Target, the ester cyclase from Actinomycetes bacterium: MRQMVLKVGVATLAAVVLHRLRRRHRGGHEDVVRAYFDAWSDGDGEAMRDLVSDDYQAHVHMLEGTEERDADELISVVGSHAEAFSEVDYELHEVISHNGCVAVRATMHASHEETGRDGEIDGIAILRFDGDRIAEEWSSWDYLGLAGQLGLVESA

Starting nanobody, numbered sequentially along the chain: EVQLQASGGGLVQAGGSLRLSCAASGSSRRPFINAWYRQSPGKERELVAKSRLFLTSYADSVKGRFTISNDAAKNTVDLQMNSLKPEDTAVYYCNALFIRIRGDGIHSKDVWGQGTQVTVSS

Structure prediction before any mutation:
């Protein structure tokens, strides 16, 4: 009687396990990033608080230079964003995970309450993770373009 | 011409709250930046809060206590001040920055409101 031995080599099993762990880890961070932009779209400050670390720090490039934002300020801005815009949708294009960071290229679509005009702008963000929470963000969005679309900057 | 009018100042005990309002009149133009500044006796005027679009920033000394917001119904830019301290005692000024892009470049104009006194007693 031939002995049928299902031989799973230690190296092969280790490779399968490492591959699944790497996929879960990258998938986990990308899922958090999608939830992060959903919280912006929904104006959901409670959800956002659960996605960022207590020591969260953002570096937002503005016309006048870089502005800094902590977790409490992030929650406040999520609220003011939701007051300023309706029908908000962040469309994610590239989502690239590497070494505990996720880079995103996205388009924001929204209706501006004050002017009744629609806005559509692109942006890029890099989000650094500490465990399963976003700990740091560097972002640049076309806010001058948005202001122009909304009539907040006059042009000839 | 655009004119700004700040209101809502007054006397309040430490730990109390005030809401300042800045009303605009005289033009249908919309500012690019809205801001609140304050000046204490013997000190230089300092930025307290700034808003552009929906984005806000605050001086470190007021973070978590003050909130700048737009009230579209009243056409005002408001500053909600909570957990007030004696150190917040100052004349508060609102400011709006207008930007126009023309063929010969970027043009800007700052508009300032008259101040409103805030006094926080211990």
């Amino acid at each position: 009687m031939r002995q049928m031995v299902l031989k799973v080599g230690v190296a092969t099993l280790a490779a399968v396990v490492l591959h699944r762990l790497r996929r879960r880890h990258r998938g986990g961070h990308e899922d958090v990033v999608r939830a992060y932009f959903d919280a912006w779209s929904d104006g959901d400050g409670e959800a956002m608080r659960d996605l960022v670390s207590d020591d969260y720090q953002a570096h937002v490039h503005m016309l006048e230079g870089t502005e800094e934002r902590d977790a409490d300020e992030l929650i406040s801005v999520v609220g003011s964003h939701a007051e300023a815009f309706s029908e908000v949708d962040y469309e994610l294009h590239e989502v690239i995970s590497h070494n505990g960071c996720v880079a995103v290229r996205a388009t924001m679509h929204a209706s501006h309450e004050e002017t009744g005009r629609d806005g559509e702008i692109d942006g890029i963000a890099i989000l650094r993770f500490d465990g399963d929470r976003i700990a740091e963000e560097w972002s640049s969005w076309d806010y001058l373009g948005l202001a122009g679309q909304l009539g907040l900057v006059e042009s000839a | 011409e655009v004119q700004l009018q700040a209101s809502g100042g007054g006397l309040v005990q430490a730990g109390g709250s005030l809401r300042l309002s800045c009303a605009a009149s005289g033009s249908s133009r919309r500012p690019f930046i809205n801001a609140w500044y304050r000046q204490s006796p013997g000190k230089e005027r300092e930025l307290v809060a700034k808003s552009r679009l929906f984005l806000t920033s605050y001086a470190d000394s007021v973070k978590g206590r003050f909130t700048i917001s737009n009230d579209a119904a009243k056409n005002t830019v408001d500053l909600q001040m909570n957990s007030l301290k004696p150190e917040d005692t100052a004349v508060y000024y609102c400011n709006a920055l207008f930007i126009r892009i023309r063929g010969d470049g970027i043009h800007s104009k700052d508009v300032w409101g008259q101040g409103t006194q805030v006094t926080v007693s211990s």

Every structure described here, and every gain, loss or neutral result, is a computational estimate rather than a measurement.

## Variant 1: R29S, K50N, T56G

The binder changes R29S, K50N and T56G are together computed to be unfavorable. In the starting design, R29 in CDR1 forms a salt bridge with target E154, framework K50 forms another with target E64, and T56 in CDR2 only grazes target V77 and S80. The variant cannot be placed reliably on the target. Removing both charge pairs is a plausible cause, and the changes are dropped.

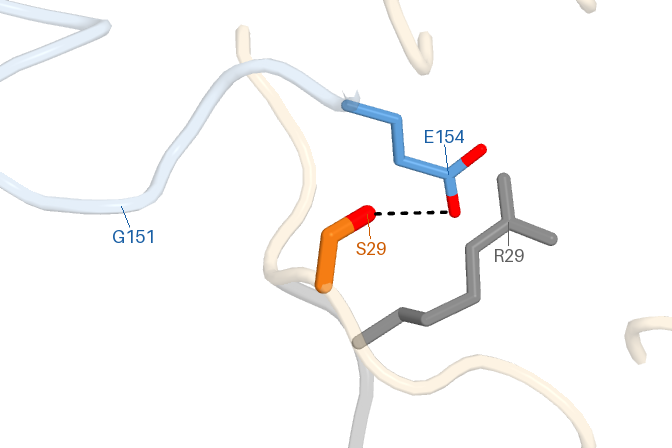
R29S near target G151 and E154, with the old side chain in gray, the new one in orange and target residues in blue. Dashes in these pictures mark polar contacts in a single prediction; some don't hold up in repeat predictions, and the text doesn't count them.

## Variant 2: R30K, S57Y, I106L

Combining R30K, S57Y and I106L leaves predicted binding about the same. R30 lies against target T115 and L152, whereas lysine keeps L152 and pairs with target E114. L106 in CDR3 gains a contact with target L144, position 57 still only brushes target E67, and binder F32 loses target V153. Gains and losses may cancel, and the parent sequence stays.

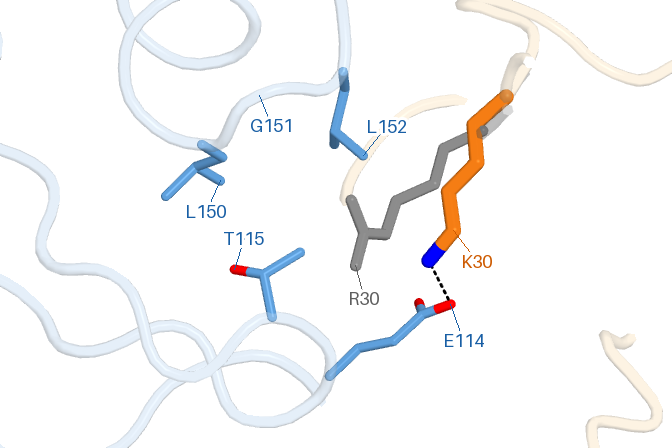
R30K beside target E114, T115 and L152.

## Variant 3: I33V, F54I, R102K

With I33V, F54I and R102K, the nanobody is predicted to bind worse. In the parent sequence, I33 touches target E64, R102 touches target A156, and the F54 ring in CDR2 sits among target V77, H81, F85 and Y143. Isoleucine may fill this largely aromatic site poorly, but the variant has no dependable pose and no single change can be blamed. None is kept.

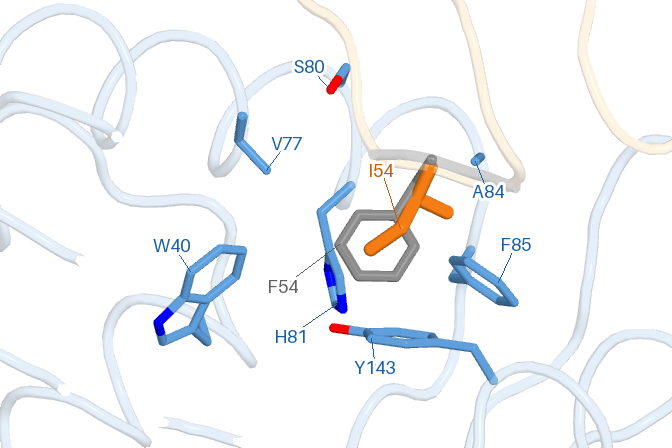
F54I among target V77, H81, F85 and Y143.

## Variant 4: S57Y

On its own, S57Y is computed to be neutral. Serine and tyrosine at this CDR2 position both make only marginal contact with target E67, so the ring appears to find nothing useful. Serine stays.

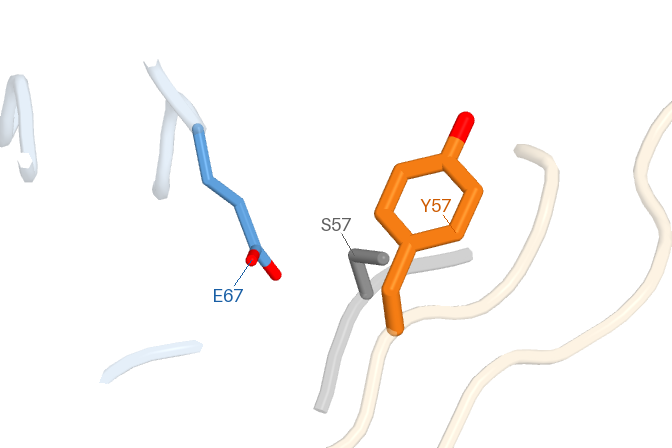
S57Y next to target E67.

## Variant 5: R30S, P31F, I33M

The CDR1 changes R30S, P31F and I33M come out level with the parent sequence by the score. S30 keeps target L152 but loses T115, and F31 skims L152 just as proline does. M33 has less contact with target E64 than isoleucine, and binder F32 loses target V153. These positions seem tolerant in this background, but the changes are not adopted.

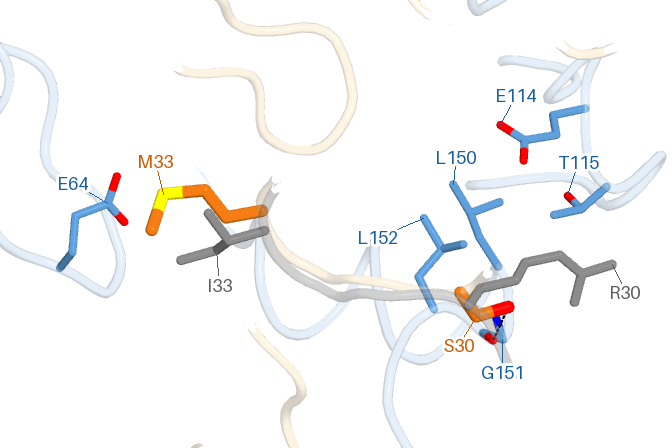
R30S and I33M with target E64, T115 and L152.

## Variant 6: L55K

L55K is expected to hurt. The CDR2 leucine rests against target M62 and Y143, and with lysine the binding mode becomes uncertain. Because the change stands alone, it suggests that a charged side chain is a poor match for this mostly nonpolar patch. Leucine is retained.

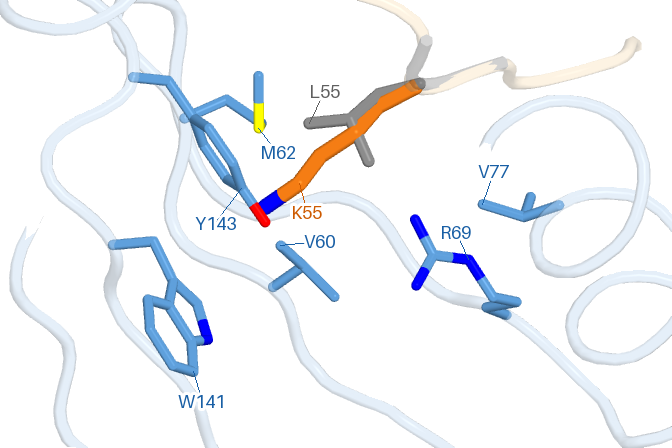
L55K, with the variant laid onto the earlier design's pose, near target M62, R69, V77 and Y143.

## Variant 7: R30L, T56K, R102S

The variant carrying R30L, T56K and R102S is a better predicted binder. L30 gives up the arginine's contacts with target T115 and L152, K56 only grazes target S80, and S102 retains just a trace of the contact with target A156. Binder R100 also loses its salt bridge to target E154. These contacts do not explain the gain. All three changes enter the parent sequence.

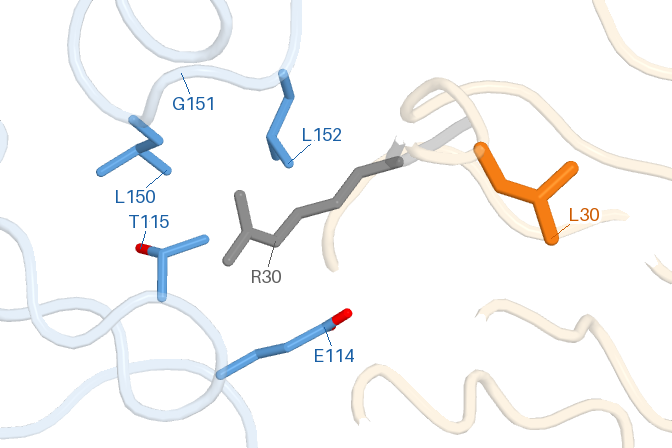
R30L near target E114, T115 and L152.

## Variant 8: S57Y

Repeated in the new parent sequence, S57Y again makes no appreciable difference to predicted binding. Neither side chain now has a stable contact with the target, and the change is left out.

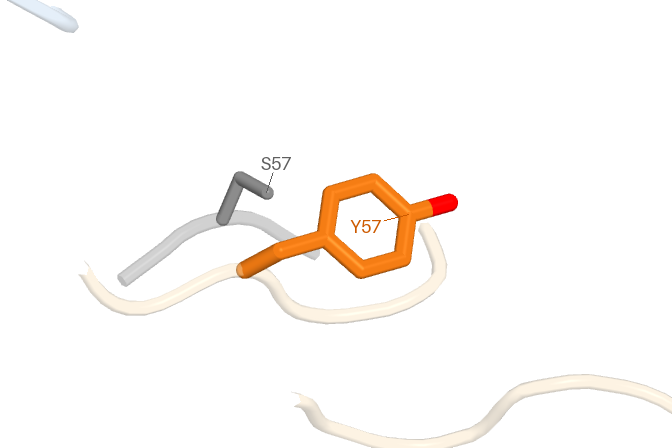
S57Y, with no target residue close enough to be drawn.

## Variant 9: L53W, F54L, L55I

Together, L53W, F54L and L55I are computed to be strongly unfavorable. In the parent sequence, L53 meets target L146, F54 meets target V77, H81, F85 and Y143, and L55 meets target M62 and V77. The replacements are all hydrophobic, yet they yield no trustworthy complex, which suggests that shape matters here as well as nonpolar character. They are discarded.

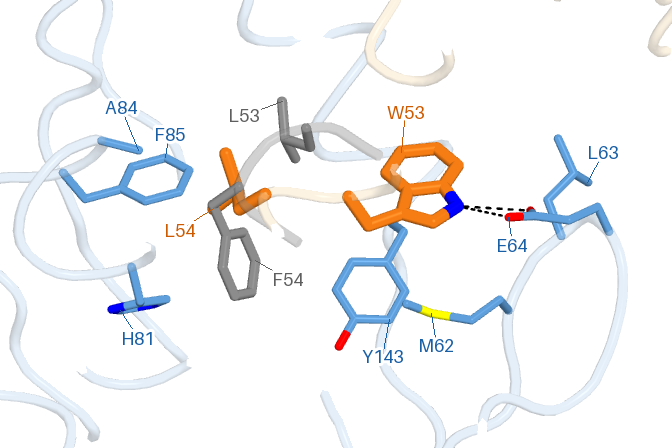
F54L and L53W with target M62, H81, F85 and Y143.

## Variant 10: R29A, I99L, I101M

With R29A, I99L and I101M, the design is predicted to bind far better. R29 has only glancing contact with target G151 and E154, whereas alanine nestles against target L152, V153 and E154. Binder S28 gains a hydrogen bond to E154, and L30 gains a backbone hydrogen bond with G151. In CDR3, L99 loses target L144 and M101 loses V153, but both keep their backbone hydrogen bonds to the target's C-terminal tail.

Binder F54 leaves target V77, H81 and Y143 and now lies against F85, H112, L150 and L152, while binder R52 approaches the like charge of target R69. A small residue at 29 may let CDR1 close on the tail, though its effect is not isolated. All three changes are carried forward.

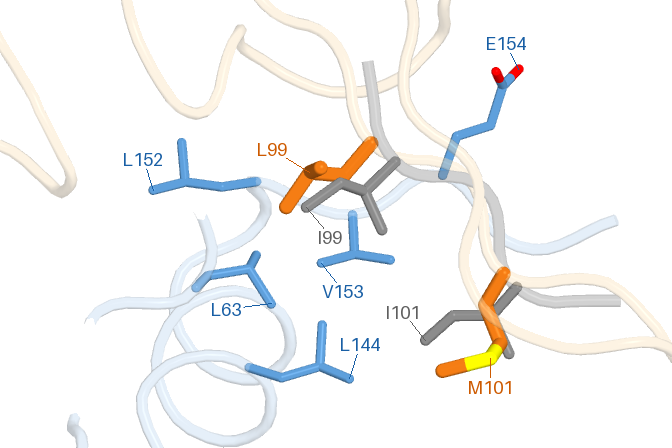
I101M and I99L near target L144, V153 and E154.

## Variant 11: S27L, P31G, L99M

The combination of S27L, P31G and L99M is far inferior by the score. L27 loses the serine's faint contact with target E154, G31 still skims target L152, and M99 adds target L63. Binder S28 loses a hydrogen bond to E154, A29 loses target L152 and V153, and F54 returns to target V77, H81 and Y143. Exchanging rigid proline for flexible glycine may help unsettle CDR1. The parent sequence stands.

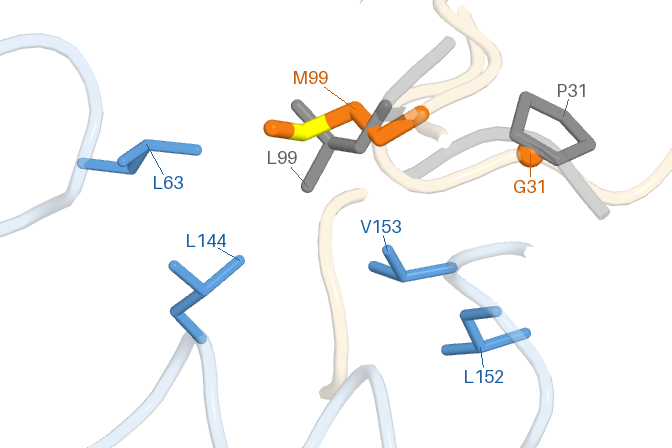
L99M and P31G with target L63, L152 and V153.

## Variant 12: S27F, S28A, P31Q

S27F, S28A and P31Q are expected to hurt considerably. S28 hydrogen-bonds to target E154 through both backbone and side chain, whereas neither A28 nor F27 holds a steady target contact. Q31 remains at the edge of target L152. Binder A29 comes away from the tail, and F54 again shifts to target V77, H81 and Y143. A looser hold by CDR1 is a likely cause, and the variant is set aside.

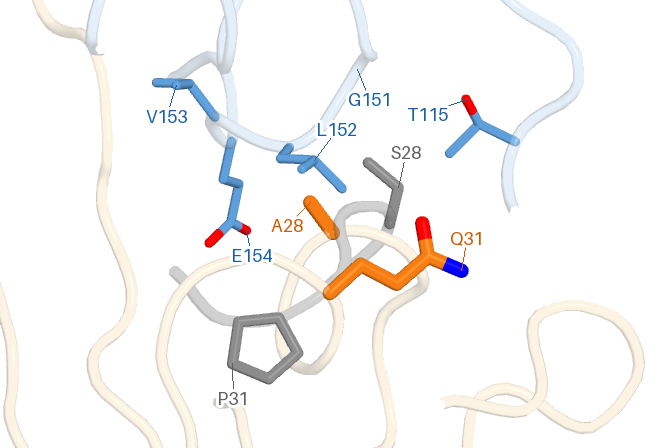
S28A and P31Q, with the old binder laid onto the new pose, near target L152, V153 and E154.

## Variant 13: S28K, L99N, M101N

Introducing S28K, L99N and M101N gives a much poorer predicted binder. Despite its opposite charge, K28 hardly reaches target E154, and the serine's hydrogen bonds disappear. Both asparagines preserve the backbone pairing with the tail, so that pairing alone seems insufficient. Binder L53 loses target L146 and A147, R52 moves away from target R69, and F54 reverts to its earlier site. None of the changes is kept.

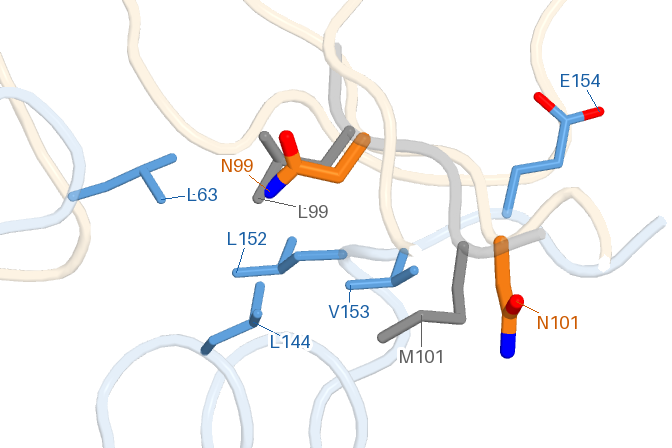
L99N and M101N beside target L144, V153 and E154.

## Variant 14: A29V

The single change A29V is computed to be unfavorable. Valine touches the same target residues as alanine, L152, V153 and E154, so no lost contact accounts for the result. Its branched side chain may fit less comfortably this close to the tail. Alanine stays.

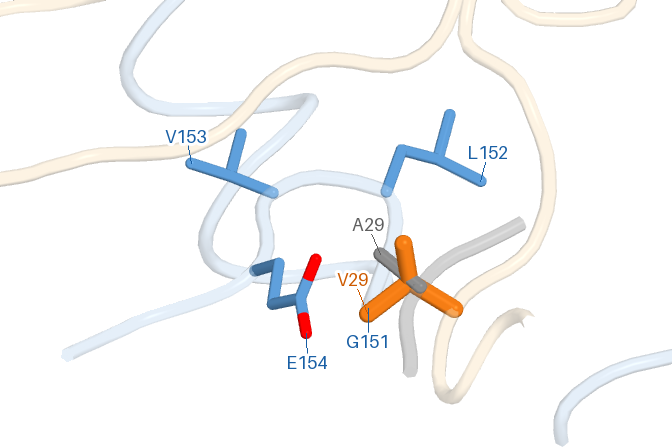
A29V against target L152, V153 and E154.

## Variant 15: A29M, R52T, F54L

A variant with A29M, R52T and F54L is predicted to bind far worse. It enlarges the alanine beside the tail and removes an arginine that lies on target M62 and forms salt bridges with E64 and E67. It also removes the ring that meets target F85, H112, L150 and L152. Any of these could contribute, and no reliable structure emerges to distinguish them. The parent sequence is unchanged.

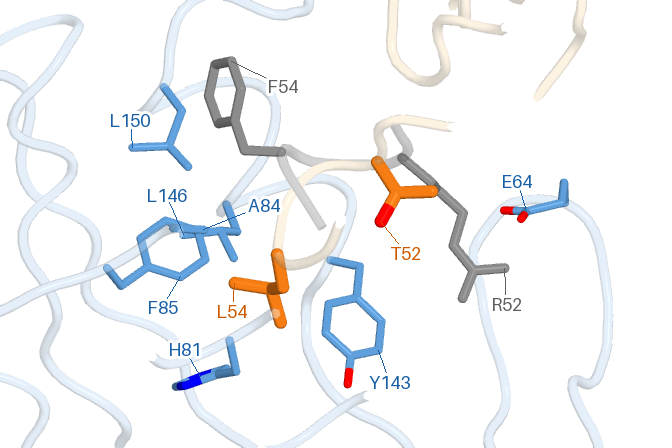
F54L and R52T, with the variant laid onto the earlier design's pose, near target E64, F85 and L150.

## Variant 16: S27V, S28H, L55V

S27V, S28H and L55V have little net effect on the score. V27 brushes target E154 as serine does, and H28 lies against E154 while keeping the backbone hydrogen bond. V55 contacts target S80 and H81 in place of H81 and F85. Binder A29 loses target L152 and V153 here too, so that loss alone probably does not explain variants 11 and 12. The changes are not taken up.

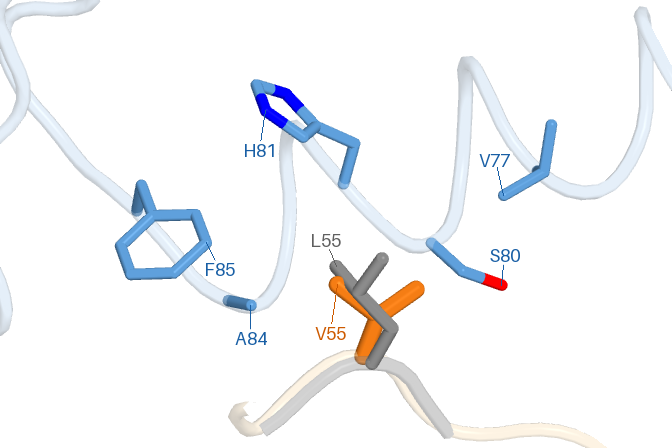
L55V near target S80, H81 and F85.

## Variant 17: F32Y

F32Y is expected to help. The CDR1 phenylalanine contacts target L63 and A147, while tyrosine keeps L63, trades A147 for E64 and hydrogen-bonds to that glutamate. The added hydroxyl probably accounts for the gain, giving an acidic residue a partner while the ring keeps a nonpolar contact. Y32 joins the parent sequence.

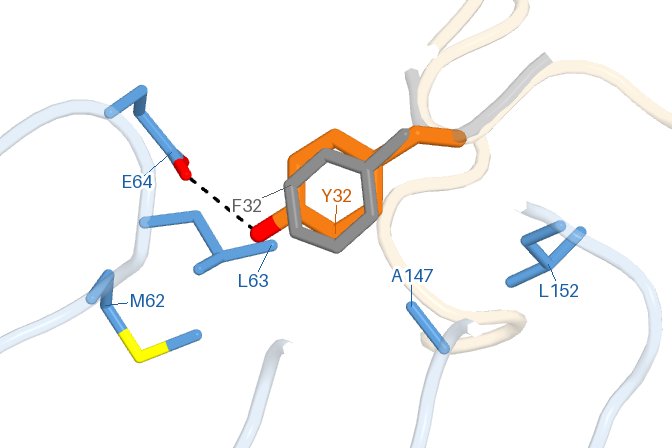
F32Y with target L63, E64 and A147.

## Variant 18: M101I

The reversion M101I is predicted to bind about as well as the parent sequence. Isoleucine regains contact with target V153, and both residues make backbone hydrogen bonds with target E154 and A156. This suggests that I101M is not the main source of the gain in variant 10. Methionine remains.

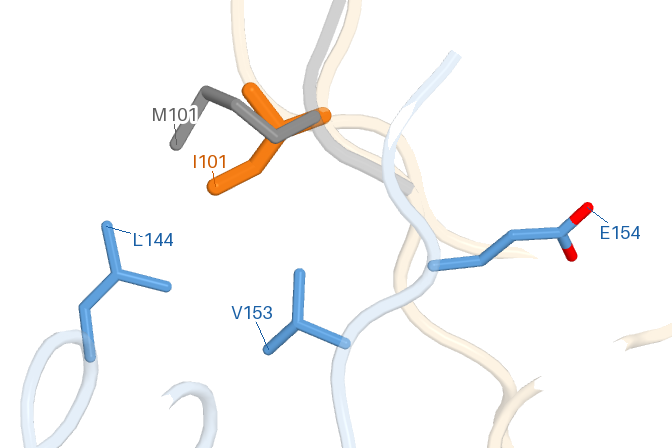
M101I near target L144, V153 and E154.

## The resulting design

The best design overall is variant 17, a far better predicted binder than the start, with a confidently modelled interface. It carries R29A, R30L, F32Y, T56K, I99L, I101M and R102S.

Final sequence: EVQLQASGGGLVQAGGSLRLSCAASGSSALPYINAWYRQSPGKERELVAKSRLFLKSYADSVKGRFTISNDAAKNTVDLQMNSLKPEDTAVYYCNALFLRMSGDGIHSKDVWGQGTQVTVSS

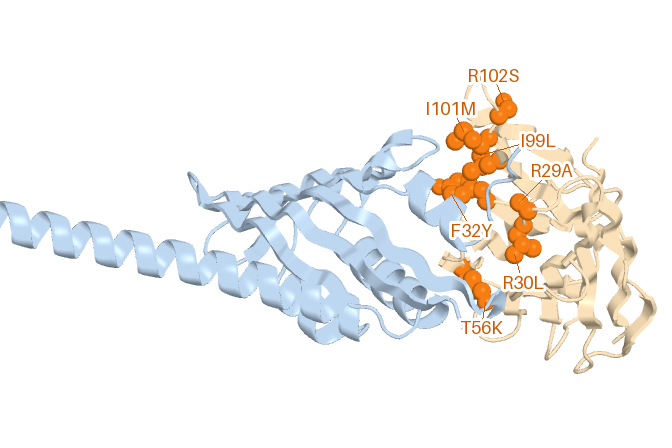
The whole final complex, with the target in pale blue, the binder in pale orange and side chains that differ from the start as orange spheres.

## What the target wants from a binder

The predictions favor holding the target's C-terminal tail with both CDR1 and CDR3. Binder positions 99 and 101 pair through their backbones with target E154 and A156, with leucine at 99 against V153 and either methionine or isoleucine at 101. In CDR1, alanine is preferred to valine at 29, the backbone of 30 bonds to target G151, and a hydrogen bond from 27 or 28 to E154 accompanies the best designs. Tyrosine is favored over phenylalanine at 32, where it reaches target E64.

In CDR2, the predictions favor keeping the hydrophobic run, with L53 on target Y143, L146 and A147, aromatic F54 on H112, T115, L150 and L152, and L55 on H81 and F85. Positive residues flank it in the final model, R52 pairing with target E64 and E67, and K56 with E114.

Lysine at 55 is disfavored, as is every tested combination that replaces F54 or removes the charge at 50 or 52, although those changes are never isolated. Combinations that detach position 28 from target E154 are also best avoided, and tyrosine at 57 brings no predicted benefit.